# Fitting a minibinder to MoaE

A tryptophan juts from a strand of the Bdellovibrio molybdenum cofactor biosynthesis protein MoaE, offering both a broad ring to pack against and a nitrogen for hydrogen bonding. This protein is our target, and the binder is an 86-residue helical minibinder. All structures and binding effects described here come from computation, not from measurement.

Target sequence: MGFIHCEITHEVLSPAKSWDLLQNNTQGAIIWFLGNVRDHNEGQKVTAITYEGISVLGENTLKKICEECHDKWGPDLDFVVVHRVGTLLVGETSIIIGVASPHRVAAYESSRYIIEQIKLRLPIWKKEHYASGKEAWLRGNSLNG

Starting binder: GKEKMNKGVNLLKELQKLFDEPQDFLMAVHFMIKSLDTKTPDELRDELKKAGFPDDQVDGTVEVFKAYRKLGFTKKEAYDTLLEVM

Backbone model:
Amino acid sequence: MGFIHCEITHEVLSPAKSWDLLQNNTQGAIIWFLGNVRDHNEGQKVTAITYEGISVLGENTLKKICEECHDKWGPDLDFVVVHRVGTLLVGETSIIIGVASPHRVAAYESSRYIIEQIKLRLPIWKKEHYASGKEAWLRGNSLNG
Amino acid sequence: GKEKMNKGVNLLKELQKLFDEPQDFLMAVHFMIKSLDTKTPDELRDELKKAGFPDDQVDGTVEVFKAYRKLGFTKKEAYDTLLEVM
């Protein structure tokens, strides 16, 4: 039966820790997505991003998205989805998505579905901090833009 | 208690009617709740306007903010009402 770990945390994200959670000798394919803070957005230099959200609702939403993948591509999928909140500097990881599957097609399809559904449904928002000293909350969730 | 929570839930259900996108409703309510013990109504209004919310959504959100403060909601209680609406 598939494993689901969904977490919203203030802690620095650890790809190694996420890797350890997803170890399962019955799985043949693992797909990883890491979202990192970039130093530019629409021609402006970004120095940091502040992520805020509704943690309980967010964790429930992530779990539901993963469960939808079980319905669509089979019950044997394992998932790790961890989103960091707080103020992150350029280069820091804001989200880790791991999908383990017996076969690579289901892993790819699930990974894409999770990313797309997060963009639509996850109640986490970002405030960009620019080198100019300006700040802006972006409409749409943390993965949009 | 129970009557306060029901009033809070009903206030959010009416506010929700002003929003087309669930994400926008959630963001506005989140800004309102996090401000309950730290901001004036005018400070919340300014923050919502800067975030790009239209006037009807700003006005509605600020009115719920005022009502929640009058009713004595803590942040935890306010998030509980949001979870019930969702």

That tryptophan is target W125. The binder's helix 2 lies across it and also reaches target E52, W137 and R139, while helix 5 meets target I54 and L57. Each variant is made from the best binder so far, called the parent sequence, and compared with it. Target residues are always labelled as such; all others belong to the binder.

## Helix 2 beside target W125

The first variant combines Q23→D, M27→F and G52→W. Q23 hydrogen-bonds to target W125 and the backbone of target R121 and L122, M27 rests on target W125 and W137, and the backbone of loop residue G52 hydrogen-bonds to target R139. For this variant, predicted affinity falls relative to the parent sequence.

D23 keeps the tryptophan bond but loses those to the backbone, perhaps for lack of reach. F27 touches the same rings as M27. W52 bonds to the backbone of target W137 and leans on target R139, which F53 leaves, while A51 meets target W137. No single edit can be blamed.

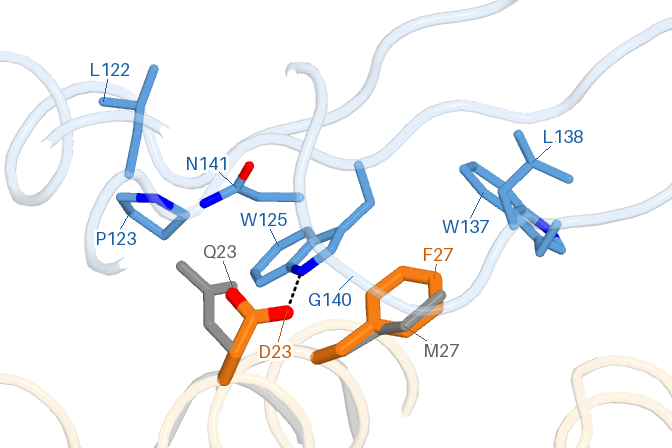
Q23→D and M27→F near target W125 and W137, with old side chains gray, new ones orange and target residues blue. Throughout, dashed lines are the polar contacts of just the one model drawn; the text goes by what most predictions agree on, which may be fewer bonds.

Next, Q23→A alone removes the amide that bonds to target R121, L122 and W125. Predicted binding worsens. Alanine only grazes target L120 and W125, suggesting that this position needs enough side chain to reach the target.

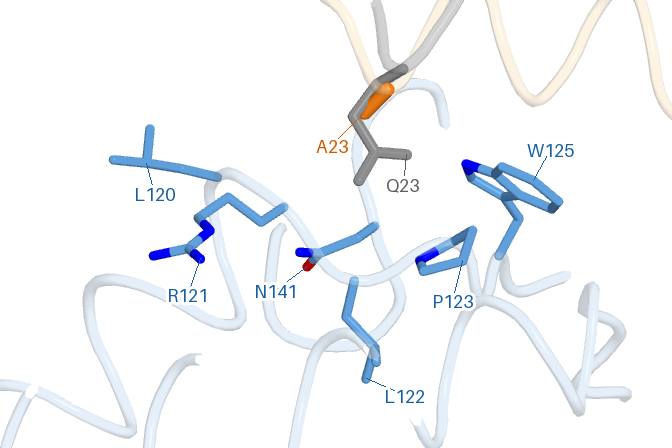
Q23→A beside target R121, L122 and W125.

Q23→W replaces the same hydrogen-bonding glutamine, while Y79→M changes a helix 5 residue lying against target I54. Introduced together, they are a predicted setback for binding. W23 contacts target R121, G140 and N141 but makes none of the old hydrogen bonds. M79 stays on target I54, and A51 gains target W137. The bulky ring may fit poorly at position 23, though either edit could be responsible.

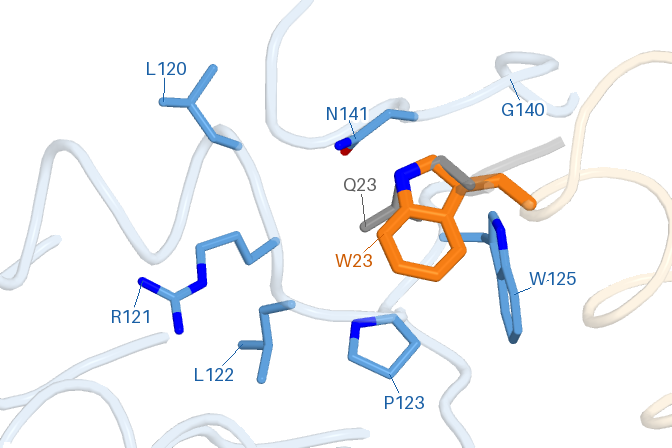
Q23→W among target R121, W125, G140 and N141.

## Helix 2 along the target's strands

L26→E, H30→F and K34→E change successive turns of helix 2. L26 sits on target L57 and W125, H30 hydrogen-bonds to target E52 and touches target I54 and W125, and K34 forms a salt bridge with target E52. Relative to the parent sequence, these edits make a far poorer predicted binder.

The binder cannot be placed reliably, so its new contacts are unknown. Plausibly, it is costly to put a charge on a hydrophobic patch while also confronting target E52 with a like charge and a ring that cannot replace the histidine's hydrogen bond.

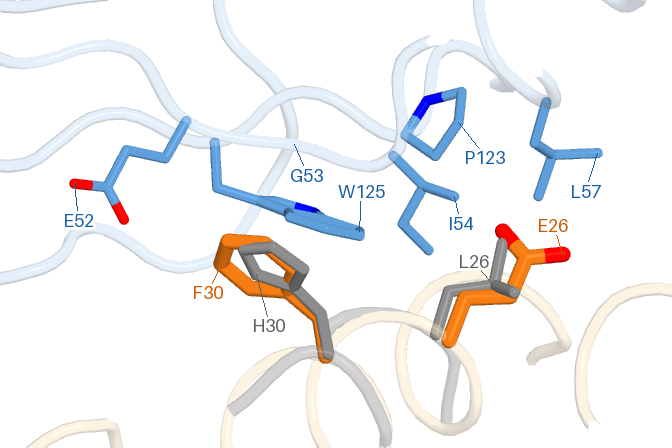
H30→F and L26→E with target E52, I54, L57 and W125.

F31→M replaces a ring resting on target W137, and L82→M changes a helix 5 residue that just brushes target I54. With both, the binder is predicted to grip the target far worse. No dependable bound arrangement emerges. Losing aromatic packing is one possible cause, but the edits are not tested separately.

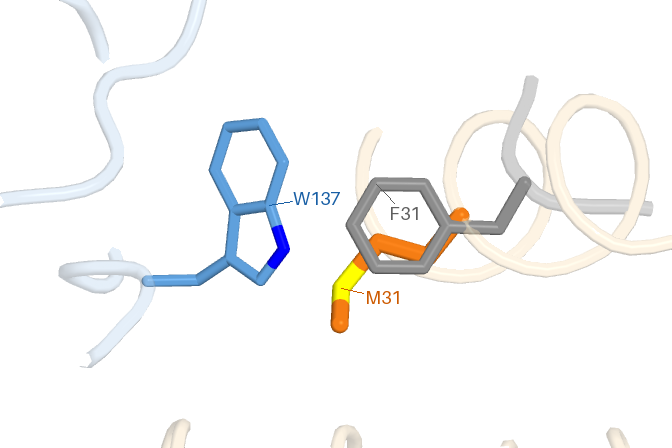
F31→M beside target W137.

M27→Y, K34→R and L82→M alter, respectively, the packing on target W125 and W137, the salt bridge to target E52 and the faint touch on target I54. For this variant, computed affinity falls steeply. Again the binder's placement is uncertain. Burying a tyrosine hydroxyl without a partner could be costly, but so could L82→M, which this variant shares with the previous one.

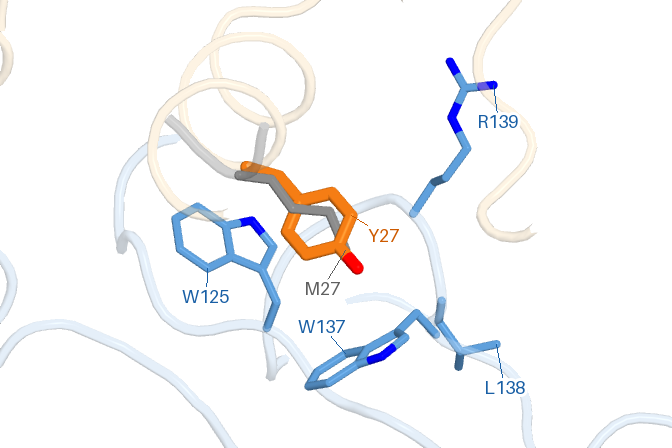
M27→Y near target W125 and W137.

Another variant combines M27→F, K34→R and Y68→F. M27 lies on target W125 and W137, K34 pairs with target E52, and Y68, in helix 4, has no lasting target contact. Here predicted binding improves, and all three edits enter the parent sequence.

F27 and R34 keep their predecessors' partners, F68 stays off the target, and L83 adds a contact with target V56. A nonpolar ring may suit the tryptophans, but the credit cannot be divided, and M27→F was also part of the unfavorable first variant.

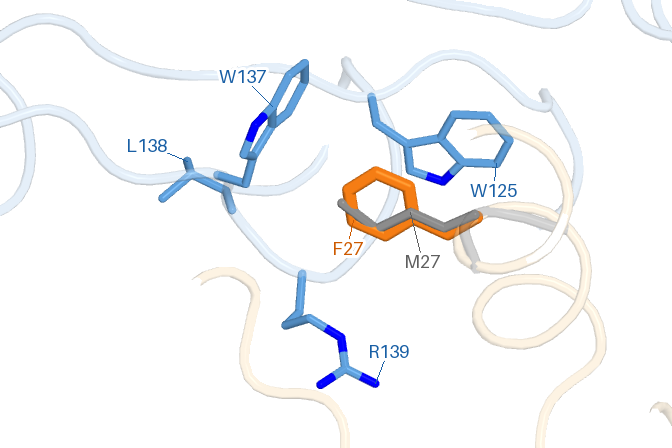
M27→F with target W125 and W137.

## Around the target's two tryptophans

F27→R puts a charged side chain where the ring meets target W125 and W137. Introduced into this binder, it is a setback for modelled binding. R27 retains only target W125, and G52 loses its backbone bond to target R139. Arginine probably covers the rings less well, and it may also be repelled by target R139.

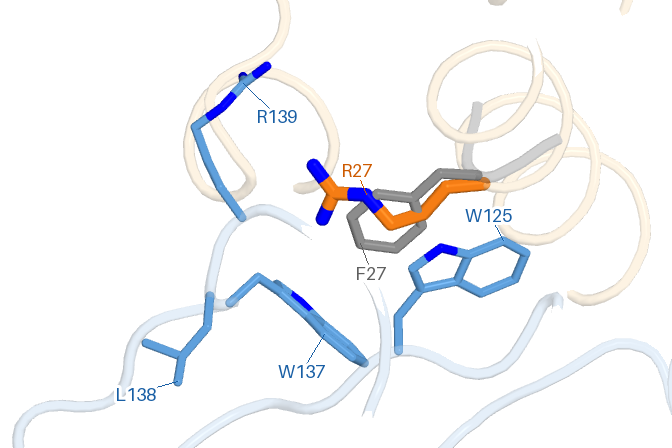
F27→R near target W125, W137 and R139.

Q23→M gives up the amide that bonds to target R121, L122 and W125 for a nonpolar chain of similar length. Relative to the parent sequence, it makes a better predicted binder, and it is carried forward.

M23 nestles against target R121, L122, P123 and W125. So the glutamine's hydrogen bonds are replaceable. Taken with the aspartate, alanine and tryptophan variants, this suggests that the site favors a long, slender, flexible side chain.

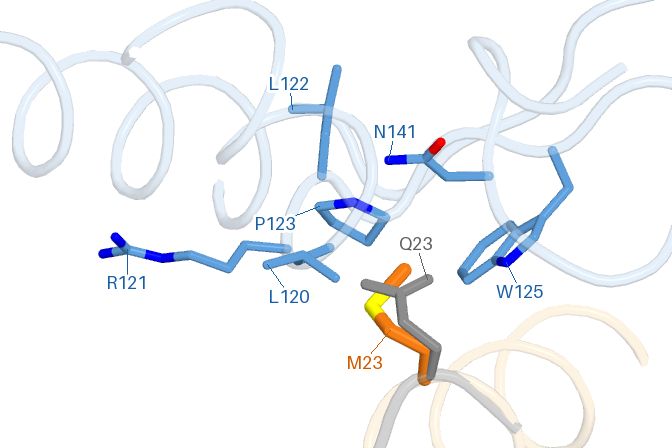
Q23→M among target R121, L122, P123 and W125.

M23→V shortens that newly packed side chain. With it come E47→M, at a helix 3 position that skims target W137, and G52→I, where the backbone bonds to target R139. With these edits, the binder is expected to grip far worse.

V23 touches target L120, W125 and N141 and makes a backbone bond to target W125, but leaves target R121, L122 and P123. M47 and I52 keep the old contacts. L26 trades target I54 for target P123, D24 packs against target R139, and R34 against target E52. Valine's short reach or the loss of glycine's backbone freedom may outweigh these additions.

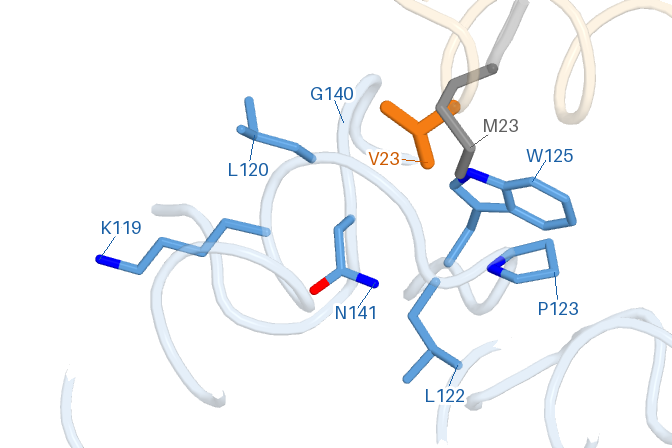
M23→V with target L120, P123, W125 and N141.

M23→A, on its own, trims the side chain spanning target R121, L122, P123 and W125. For this variant, predicted affinity falls sharply. A23 scarcely reaches target W125, although R34 gains packing on target E52. The likely cost is the space that methionine leaves empty.

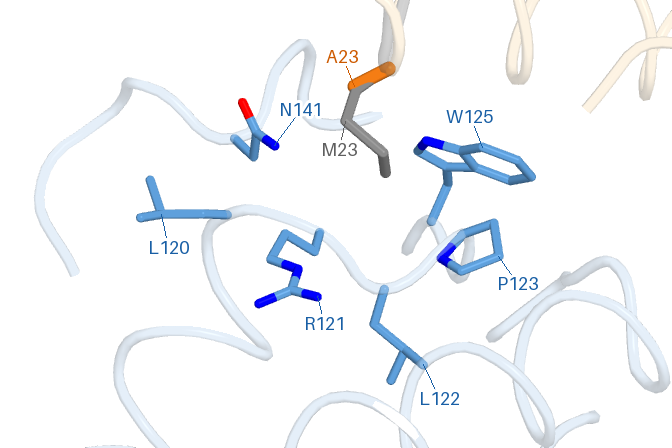
M23→A beside target R121, P123 and W125.

F27→R returns, now with M23 in place, again replacing the ring on target W125 and W137. Computed binding worsens. R27 touches only target W125, and target R139 loses both its salt bridge with D24 and its bond with G52. The repeat supports the inference that a positive charge is ill suited here.

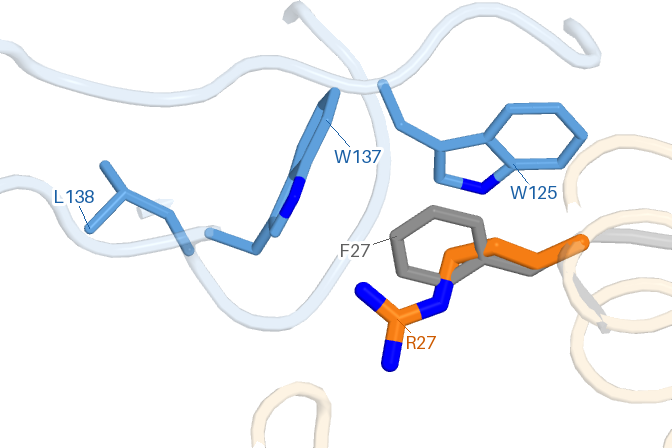
F27→R with target W125, W137 and L138.

## The flanks of the interface

V64→A in helix 4 and M86→Q at the binder's C-terminus change residues with no persistent target contact. Introduced together, they are an improvement for predicted binding, and both join the parent sequence.

Q86 lies against target L57, L82 now settles on target I54, and A64 remains outside the interface. A small adjustment in how helix 5 sits could explain this, though neither edit is isolated.

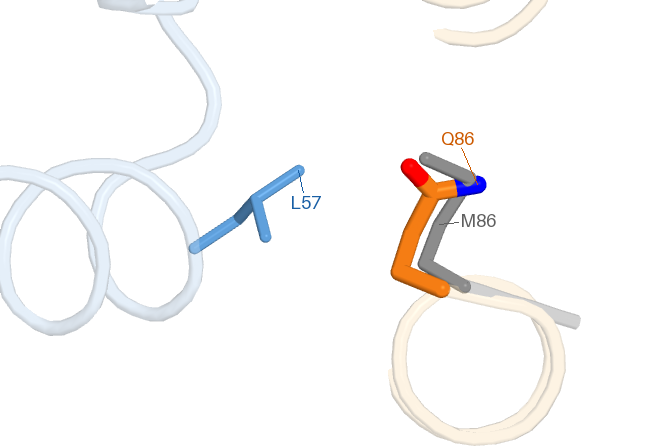
M86→Q beside target L57.

D24→Y and E47→W place large rings where, in the current parent sequence, acidic residues only graze target R139 and W137, respectively. The pair makes a far poorer binder in the prediction.

Both rings pack against those partners, and target R139 also gains contact with F27 and a backbone bond from A51. However, H30 loses target G53 and L82 loses target I54. Bulk on one flank may tilt the binder away from the other, and removing negative charge near an arginine may also hurt. New contacts alone do not make a better design.

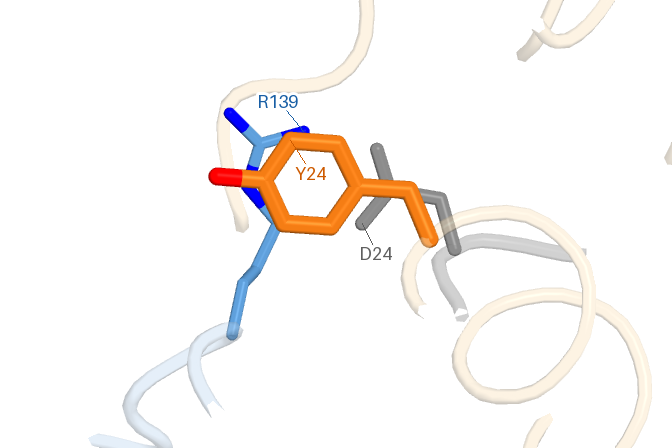
D24→Y beside target R139.

F27→L, F31→E and Y79→W all change aromatic residues: F27 on target W125 and W137, F31 on target W137, and Y79 on target I54. With them, the binder's modelled grip is far worse. There is no trustworthy bound structure to inspect. Stripping rings from the tryptophan patch and adding a charge is a plausible cause, though the larger W79 might contribute.

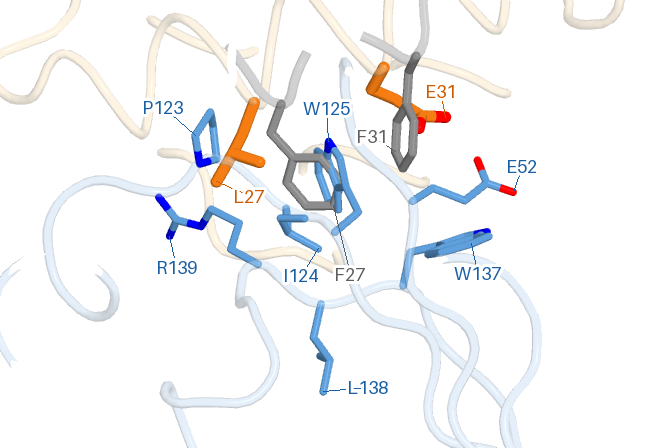
F27→L and F31→E near target W125 and W137.

L82→D swaps the helix 5 leucine resting on target I54 for a short acidic residue. For this variant, predicted affinity falls a long way. D82 hardly meets target I54. A carboxylate probably pays heavily for shedding water beside this hydrophobic surface, and it may disturb the binder's own packing too.

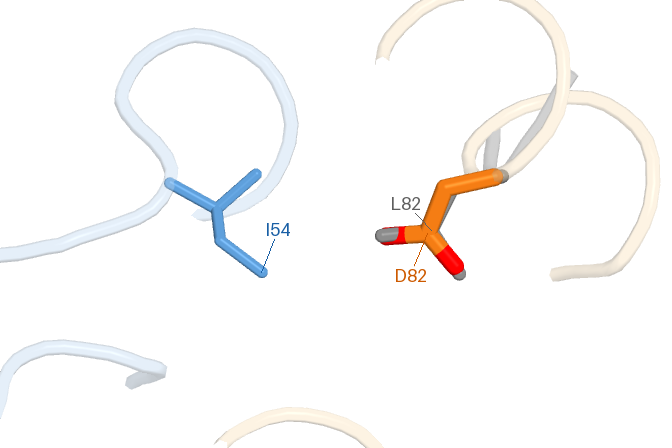
L82→D beside target I54.

R34→K and Q86→M restore starting residues where R34 forms a salt bridge with target E52 and Q86 touches target L57. Predicted binding worsens. K34 still makes the salt bridge and M86 also reaches target L57, so the contacts do not explain the difference. The parent sequence keeps R34 and Q86.

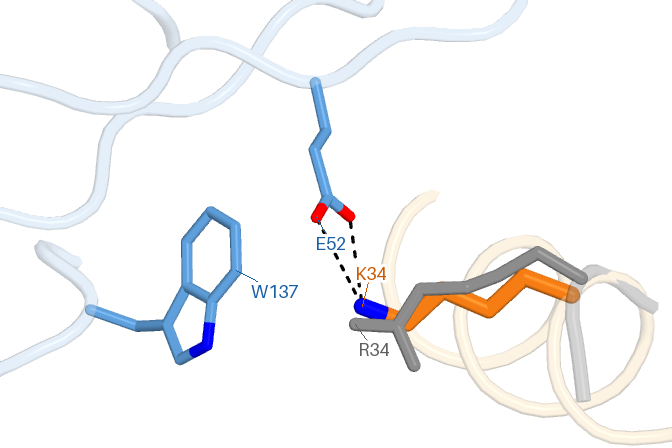
R34→K with target E52 and W137.

## The whole interface

The best design carries Q23→M, M27→F, K34→R, V64→A, Y68→F and M86→Q. It is predicted to bind far better than the starting binder, and its interface is modelled with confidence.

Final binder: GKEKMNKGVNLLKELQKLFDEPMDFLFAVHFMIRSLDTKTPDELRDELKKAGFPDDQVDGTVEAFKAFRKLGFTKKEAYDTLLEVQ

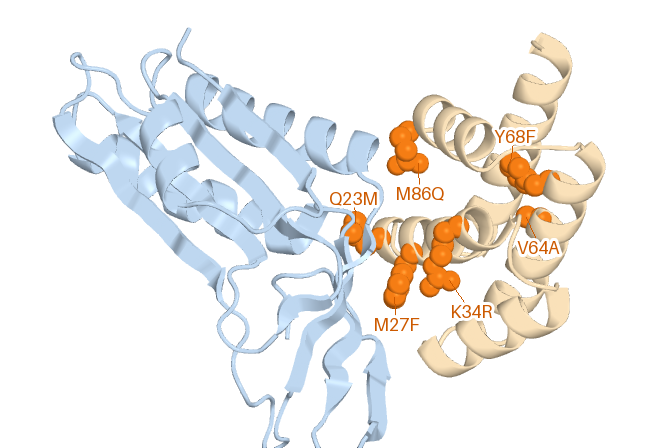
The whole final complex, with the target pale blue, the binder pale orange and side chains that differ from the start as orange spheres.

The predictions favor a largely hydrophobic face on helix 2, laid across target W125 and W137. Position 23 does best with long, flexible methionine, ahead of glutamine and well ahead of alanine. Position 27 favors phenylalanine over arginine. L26 covers target I54, L57 and W125, F31 covers target W137, and H30 and R34 give target E52 a hydrogen-bond partner and a positive charge. The case for these last four positions rests on their contacts and on combined edits.

On the flanks, the favored design lays Y79 and L82 against target I54, L83 against target V56 and L57, and Q86 against target L57. It keeps A51 and G52 small beside target W137 and R139.

The predictions argue most directly against a tiny side chain at 23, a positive charge at 27 and a negative charge at 82. Less directly, they discourage acidic residues at 26, 31 and 34 and added bulk at 24, 47 and 52, even where that bulk creates new contacts.